Designing a minibinder against a Eubacteriales nucleotidyltransferase domain protein

The target is a nucleotidyltransferase domain-containing protein from Eubacteriales. Its site spans helices, strands and loops, mixing aliphatic and aromatic side chains with charged ones. The binder is a 70-residue miniprotein with two helices. All structures and effects on binding described here are computed predictions, not laboratory measurements.

Target sequence, possibly a single domain: MRSVSLTNDRGLKRILDIMERCSEKVDVKIMSIVLYGARAKGDKTSQSVYEFLVLSNNDTPLDKFILFNETVKLELLSEKYLNVNILNYTPEIFEEILYKDEMVGTFLYMICRENIILYDRYGTFMSIKERMLNSKIKSEEIFLRQCIEFSKKIGSEKWVRKFDKTLMHYMYRNNRKRL

Starting binder, the first parent sequence: MSRKERKKKKVKKLIEEFQEFTSEIISDVLKYIKKNKLSPRESMKEYAKFQIIQNILLRELVKEIEKVLK

Predicted starting complex, target first:
Amino acid sequence: MRSVSLTNDRGLKRILDIMERCSEKVDVKIMSIVLYGARAKGDKTSQSVYEFLVLSNNDTPLDKFILFNETVKLELLSEKYLNVNILNYTPEIFEEILYKDEMVGTFLYMICRENIILYDRYGTFMSIKERMLNSKIKSEEIFLRQCIEFSKKIGSEKWVRKFDKTLMHYMYRNNRKRL
Amino acid sequence: MSRKERKKKKVKKLIEEFQEFTSEIISDVLKYIKKNKLSPRESMKEYAKFQIIQNILLRELVKEIEKVLK
């Protein structure tokens, strides 16, 4: 039986059940499930997006990893859970991005700062979170300044615009049906 | 067709367009990985960038659905 810290939120419980079923179906081992964003901060409404960070075992091959991610998203859509975002990484890649990627690492740093851990096998997420938050070297100051600067631009309308520039390539094909 | 049925049809169409778009991007990411012979580690990092983009698009989809249902 998997140990899960549950709230009185029936939607949360159902979403977690779907994730577990999908992980069993595609044979992917979940190491951690972490809630972040509005629902983790206590500033949520019932319409707020559920936002999860999922850590899948480091040994997970890319094709299984993608199959799991897309299967979960399809199952959630089929059950009318339209307001769910999932980020899924292996622990090793999560930690590397957190330290080395300025843009995506800023998002992940904000997750480490404020979250609710719903499941954490062997303290996988907790260990990474503590290392990140307890780093006290000169590069940590530079990293935090960059994260704060990007967070201001990224967590507001400016963040959306910066991603819009990156997304313009992909969204170009999203089509002109409205035109 | 009732107002409720028209709204359901619009929502279904929005979801289908999102699924098609993200499926195309995933296919493009996989082709890029294969063409450039990325290591497993590099491949996971490329897919990680896609996940952020997909989450942003999902937020926009939710906003569009809410407009339709209003």
């Amino acid at each position: 039986m998997r140990s899960v810290s549950l709230t009185n939120d029936r939607g949360l419980k159902r979403i977690l059940d779907i994730m577990e079923r999908c992980s069993e179906k595609v044979d992917v081992k979940i190491m951690s499930i972490v809630l972040y964003g509005a629902r983790a901060k206590g500033d949520k409404t019932s319409q707020s997006v559920y936002e999860f960070l999922v850590l899948s075992n480091n040994d997970t091959p890319l094709d299984k990893f993608i199959l799991f991610n897309e299967t979960v998203k399809l199952e959630l859509l089929s059950e009318k859970y339209l307001n769910v975002n999932i980020l899924n990484y292996t622990p090793e890649i999560f930690e590397e991005i957190l330290y080395k990627d300025e843009m995506v690492g800023t998002f992940l740093y904000m997750i480490c700062r404020e979250n609710i851990i719903l499941y954490d096998r062997y303290g996988t997420f907790m260990s990474i979170k503590e290392r990140m938050l307890n780093s006290k070297i000169k590069s940590e100051e530079i990293f935090l300044r960059q994260c704060i600067e990007f967070s201001k631009k990224i967590g507001s309308e400016k963040w959306v615009r910066k991603f819009d520039k990156t997304l313009m390539h992909y969204m170009y094909r999203n089509n002109r049906k409205r035109l | 067709m009732s107002r409720k049925e028209r709204k359901k049809k619009k929502v279904k169409k929005l979801i289908e367009e999102f699924q098609e778009f993200t499926s195309e991007i995933i296919s493009d990411v996989l082709k890029y990985i294969k063409k450039n012979k990325l290591s497993p580690r590099e491949s996971m990092k490329e897919y990680a960038k896609f996940q952020i983009i997909q989450n942003i698009l999902l937020r926009e989809l939710v906003k569009e659905i809410e407009k339709v249902l209003k």

1. Next to the parent sequence, the Met44→Gln, Asn55→Val mutant is predicted to bind better. On the binder's second helix, Gln44 still lies against target Leu62 and Phe65, and trades contact with Ile93 for a hydrogen bond to the Thr60 backbone. Val55 leaves target Asn85 for Leu87 and Phe107, plausible partners for a small hydrophobic side chain. Either mutation could be responsible, and both are kept.

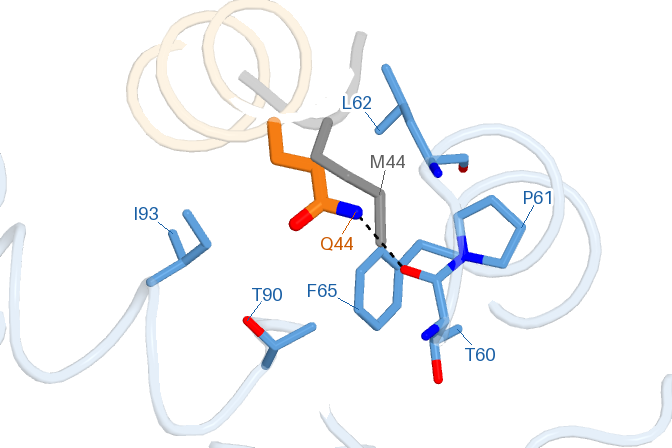
Met44→Gln, with the old side chain gray, the new one orange, and target residues including Thr60, Leu62 and Phe65 blue. These views use one predicted model apiece and draw its polar contacts as dashes; a bond that most other predictions lack is treated as absent in the text.

2. In terms of predicted binding, Val62→Met makes the binder superior to the parent sequence. The longer, flexible side chain retains target Gln47 and Val49 and also reaches Leu82 and Asn83, probably filling the space between these loops better. Met62 is carried forward.

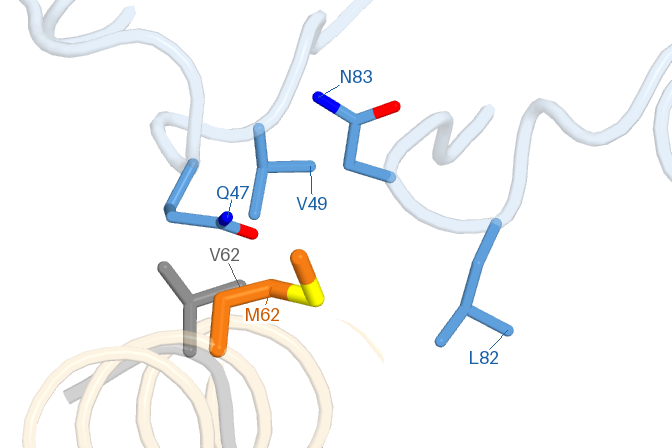
Val62→Met beside target Gln47, Val49, Leu82 and Asn83.

3. For the Glu17→Arg, Ile25→Phe, Leu58→Phe, Glu60→Lys mutant, modelled binding deteriorates. Arg17 has no lasting partner, but Phe25 reaches target Phe150, Ile154 and Trp159, Phe58 adds target Val84, and Lys60 hydrogen-bonds to target Thr166. Meanwhile, binder Met62 and Glu66 lose target Gln47. New contacts evidently do not guarantee improvement, and the parent stays.

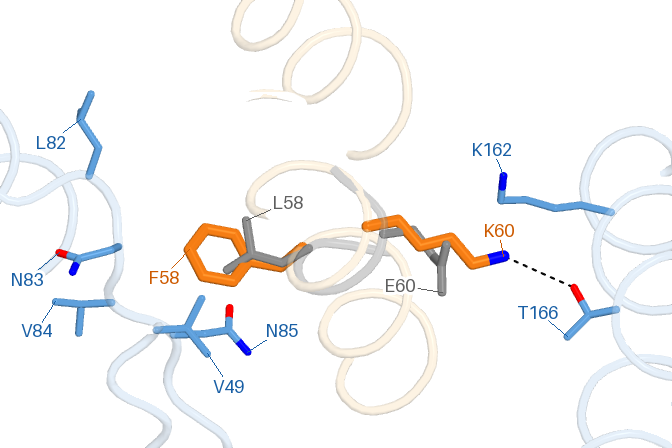
Leu58→Phe and Glu60→Lys with target Val49, Val84, Asn85, Lys162 and Thr166.

4. Compared with the parent sequence, the Leu58→Ile, Leu61→Phe mutant is predicted to bind far worse. Ile58 loses target Asn83, and Phe61 gives up a faint contact with target Leu82. Leucine's shape may suit this stretch of helix better, though such small losses hardly explain so large a drop. Neither mutation is kept.

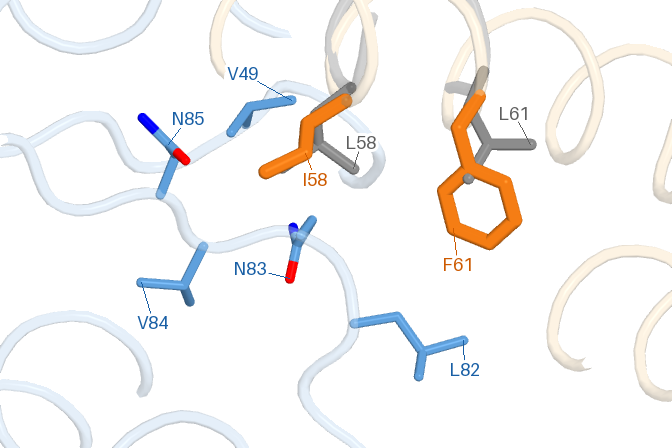
Leu58→Ile and Leu61→Phe with target Val49, Leu82, Asn83 and Asn85.

5. Together, Phe21→Tyr, Ile53→Tyr, Arg59→Tyr and Glu60→Ser make the binder far inferior to the parent sequence in computed binding. Tyr59 replaces a salt bridge to target Glu51 with a hydrogen bond and loses target Phe107, while the other new side chains make no lasting contact. The missing charge pair is a plausible cause, but it is not tested alone. All are discarded.

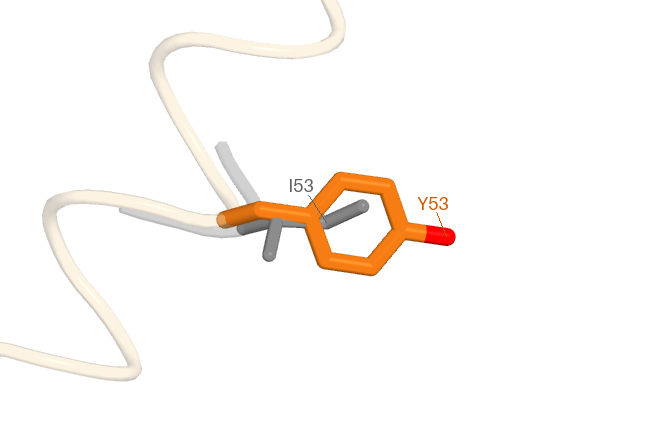
Ile53→Tyr, with the old binder laid onto the new pose and no target residue near enough to draw.

6. With Ile25→Phe, Gln44→Asn, Gln54→Phe and Lys63→Arg, binding is expected to weaken. Asn44, a methylene shorter than glutamine, loses the hydrogen bond to target Thr60 and only grazes Leu62 and Phe65. That may outweigh the contacts Phe25 gains with target Phe150 and Ile154. Contacts at binder positions 54 and 63 hardly change, and the parent stands.

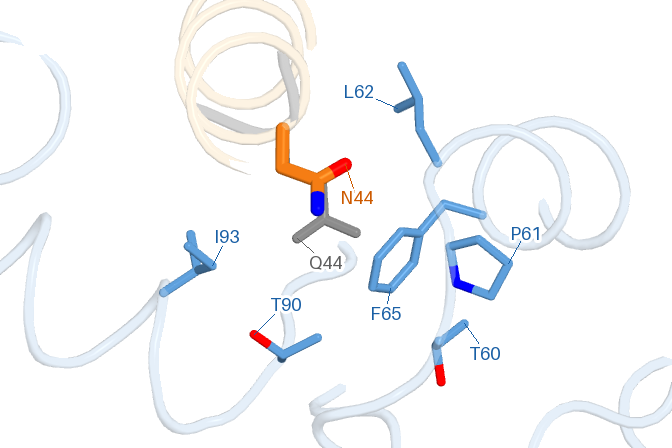
Gln44→Asn near target Thr60, Leu62, Phe65 and Ile93.

7. Next to the parent sequence, the Phe21→Leu, Glu24→Asp, Glu46→Asp, Leu61→Phe mutant is predicted to bind worse. Asp24 gains a salt bridge to target Lys158, while Leu21 and Asp46 merely brush the target. Phe61 again loses target Leu82, and binder Gln44 loses target Ile93. Suspicion falls on Phe61, although it never appears alone. The set is dropped.

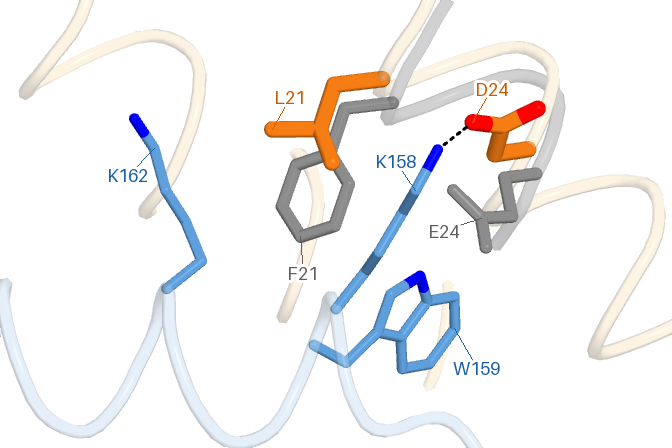
Phe21→Leu and Glu24→Asp with target Lys158, Trp159 and Lys162.

8. In modelled binding, Leu58→Glu leaves the binder inferior to the parent sequence. Glu58 forms a salt bridge with target Lys73 and a hydrogen bond with Asn85, but abandons Val49 and Asn83. The polar bonds probably fail to repay the lost packing and the cost of stripping water from a carboxylate. Leu58 stays.

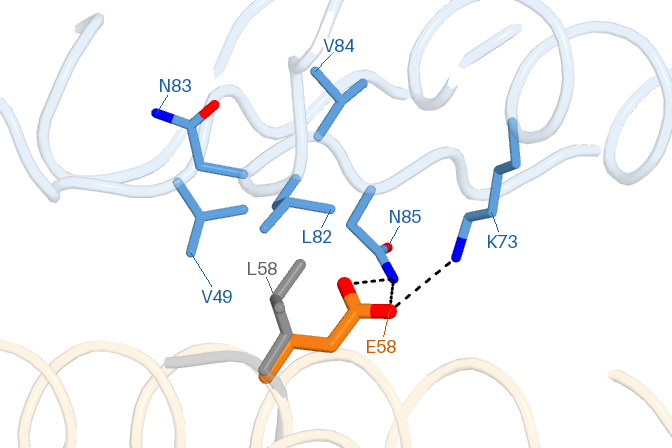
Leu58→Glu among target Val49, Lys73, Asn83 and Asn85.

9. For the Asp28→Tyr, Glu46→Gln, Ala48→Leu, Val55→Leu mutant, predicted binding deteriorates sharply. Tyr28 meets target Ile154, Gln46 stays free, Leu48 retains target Tyr89, and Leu55 exchanges target Leu87 for Tyr36, Glu51 and Asn85. The binder shifts, breaking its Arg41 salt bridge to target Glu92 and its Gln44 hydrogen bond to target Thr60. Extra bulk at 48 or 55 may pry the helix out of place. Nothing is kept.

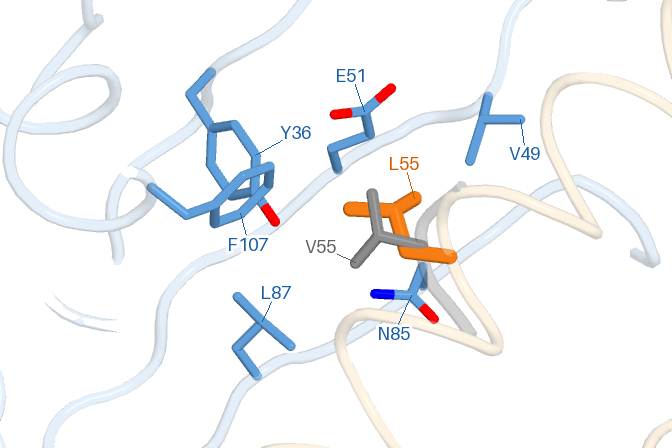
Val55→Leu with target Tyr36, Glu51, Asn85, Leu87 and Phe107.

10. Beside the parent sequence, the Asp28→Leu, Ile56→Phe mutant is predicted to bind about equally well. Where Ile56 meets only target Phe163, Phe56 also reaches Phe107, Phe143 and Trp159. Leu28 skims target Ile154. The contacts do not explain why this richer aromatic packing brings no gain, and the parent is retained.

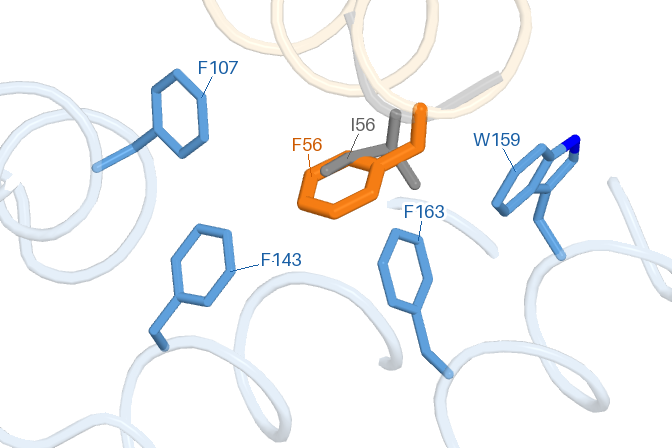
Ile56→Phe among target Phe107, Phe143, Trp159 and Phe163.

11. The mutations Tyr32→Gln, Lys49→Ile, Gln51→Arg and Arg59→Asn make expected binding far inferior to that of the parent sequence. The mutant cannot be placed reliably on the target, so its contacts are unknown. In the parent, Lys49 rests on target Met103, Gln51 bonds to the backbone of target Asn88, and Arg59 pairs with target Glu51. Disturbing these may be the cause, and the mutant is set aside.

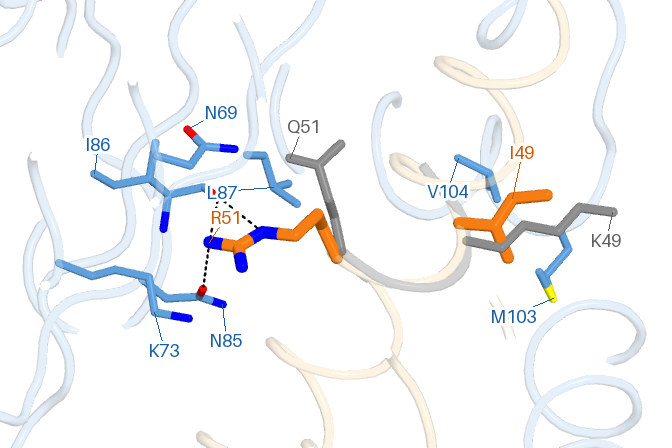
Gln51→Arg and Lys49→Ile with target residues including Lys73, Leu87 and Met103.

12. With Ile15→Glu, Glu24→Lys, Glu46→Asp and Ile65→Glu, computed binding falls steeply. Both glutamates lose the contact their isoleucines had with target Leu82, which suggests that charge suits this hydrophobic spot poorly. Lys24 finds no partner, Asp46 only grazes target Phe150 and Lys153, and the parent stays.

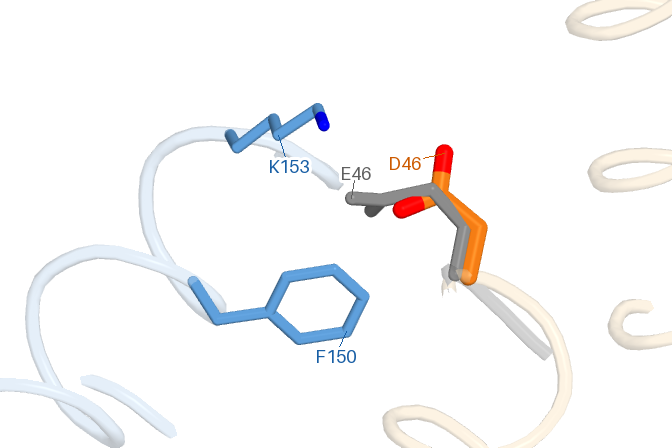
Glu46→Asp near target Phe150 and Lys153.

13. Next to the parent sequence, the Ile26→Gln, Asp28→Leu, Gln51→Asp, Ile56→Phe mutant is predicted to bind better. Phe56 nestles among target Phe107, Phe143 and Phe163, and binder Leu28 and Ile25 settle on target Ile154. Gln26 lightly meets target Ile66 and Glu70, while Asp51 keeps target Leu87 but loses the bond to Asn88. Leu28 and Phe56 were neutral in mutant 10, so Gln26, Asp51 or both apparently tip the balance, perhaps by letting that pair fit better. All four are kept.

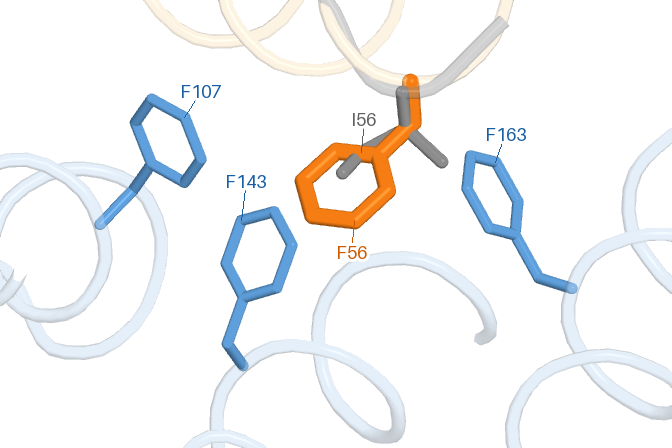
Ile56→Phe against target Phe107, Phe143 and Phe163.

14. In terms of predicted binding, Glu46→Ile with Glu64→Arg makes the binder inferior to the parent sequence. In this parent, Glu46 forms a salt bridge with target Lys153, which Ile46 exchanges for contact with target Phe150. Arg64 has no lasting partner. The charge pair may be worth more than the packing, and both glutamates stay.

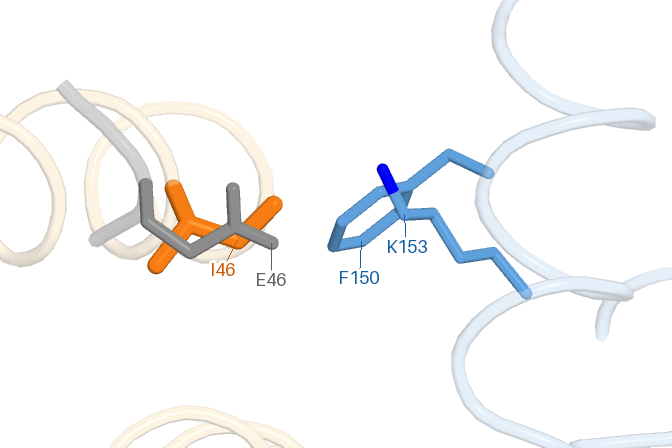
Glu46→Ile beside target Phe150 and Lys153.

15. For the Gln19→Phe, Arg41→Lys, Ile53→Leu, Glu66→Ala mutant, modelled binding improves. On the first helix, Phe19 covers target Lys73, Leu77 and Leu82, where Gln19 had no stable contact. Lys41 preserves the salt bridges to target Glu92 and Glu96, Leu53 swaps target Met103 for Trp159, and Ala66 still meets target Gln47. Added hydrophobic burial is a likely reason, though no mutation is isolated. All are carried forward.

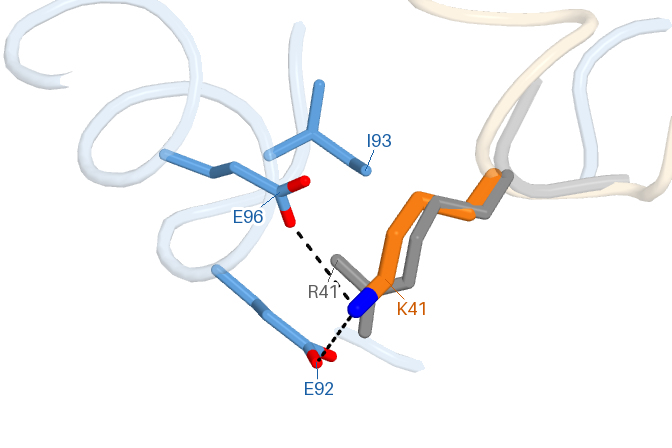
Arg41→Lys with target Glu92, Ile93 and Glu96.

Mutant 15 is the best design overall, with a confidently modelled interface and far better predicted binding than the start.

Final binder: MSRKERKKKKVKKLIEEFFEFTSEIQSLVLKYIKKNKLSPKESQKEYAKFDILQVFLLRELMKEIAKVLK

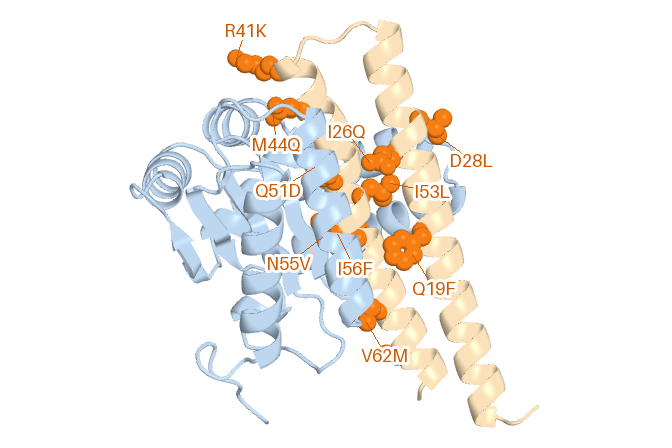
The final complex, with the target pale blue, the binder pale orange, and side chains that differ from the start as orange spheres.

The predictions favor a binder whose second helix carries most of the interface. Its Ile52, Leu53 and Phe56 fill the target's aromatic patch, with small side chains at 48 and 55. Binder Leu58, Leu61 and Met62, joined by Ile15 and Phe19 from the first helix, give hydrophobic cover around target Val49 and Leu82.

Around this core, they favor matched polar groups: Gln44 reaching the target's Thr60 backbone, positive charges at binder 41, 45 and 59 facing target glutamates, and Glu46 facing target Lys153. They disfavor glutamate at 58. With less certainty, since these mutations came in groups, they also argue against charge at 15 and 65, phenylalanine at 25 or 61, extra bulk at 48 and 55, a shorter side chain at 44, and loss of the salt bridges at 46 and 59.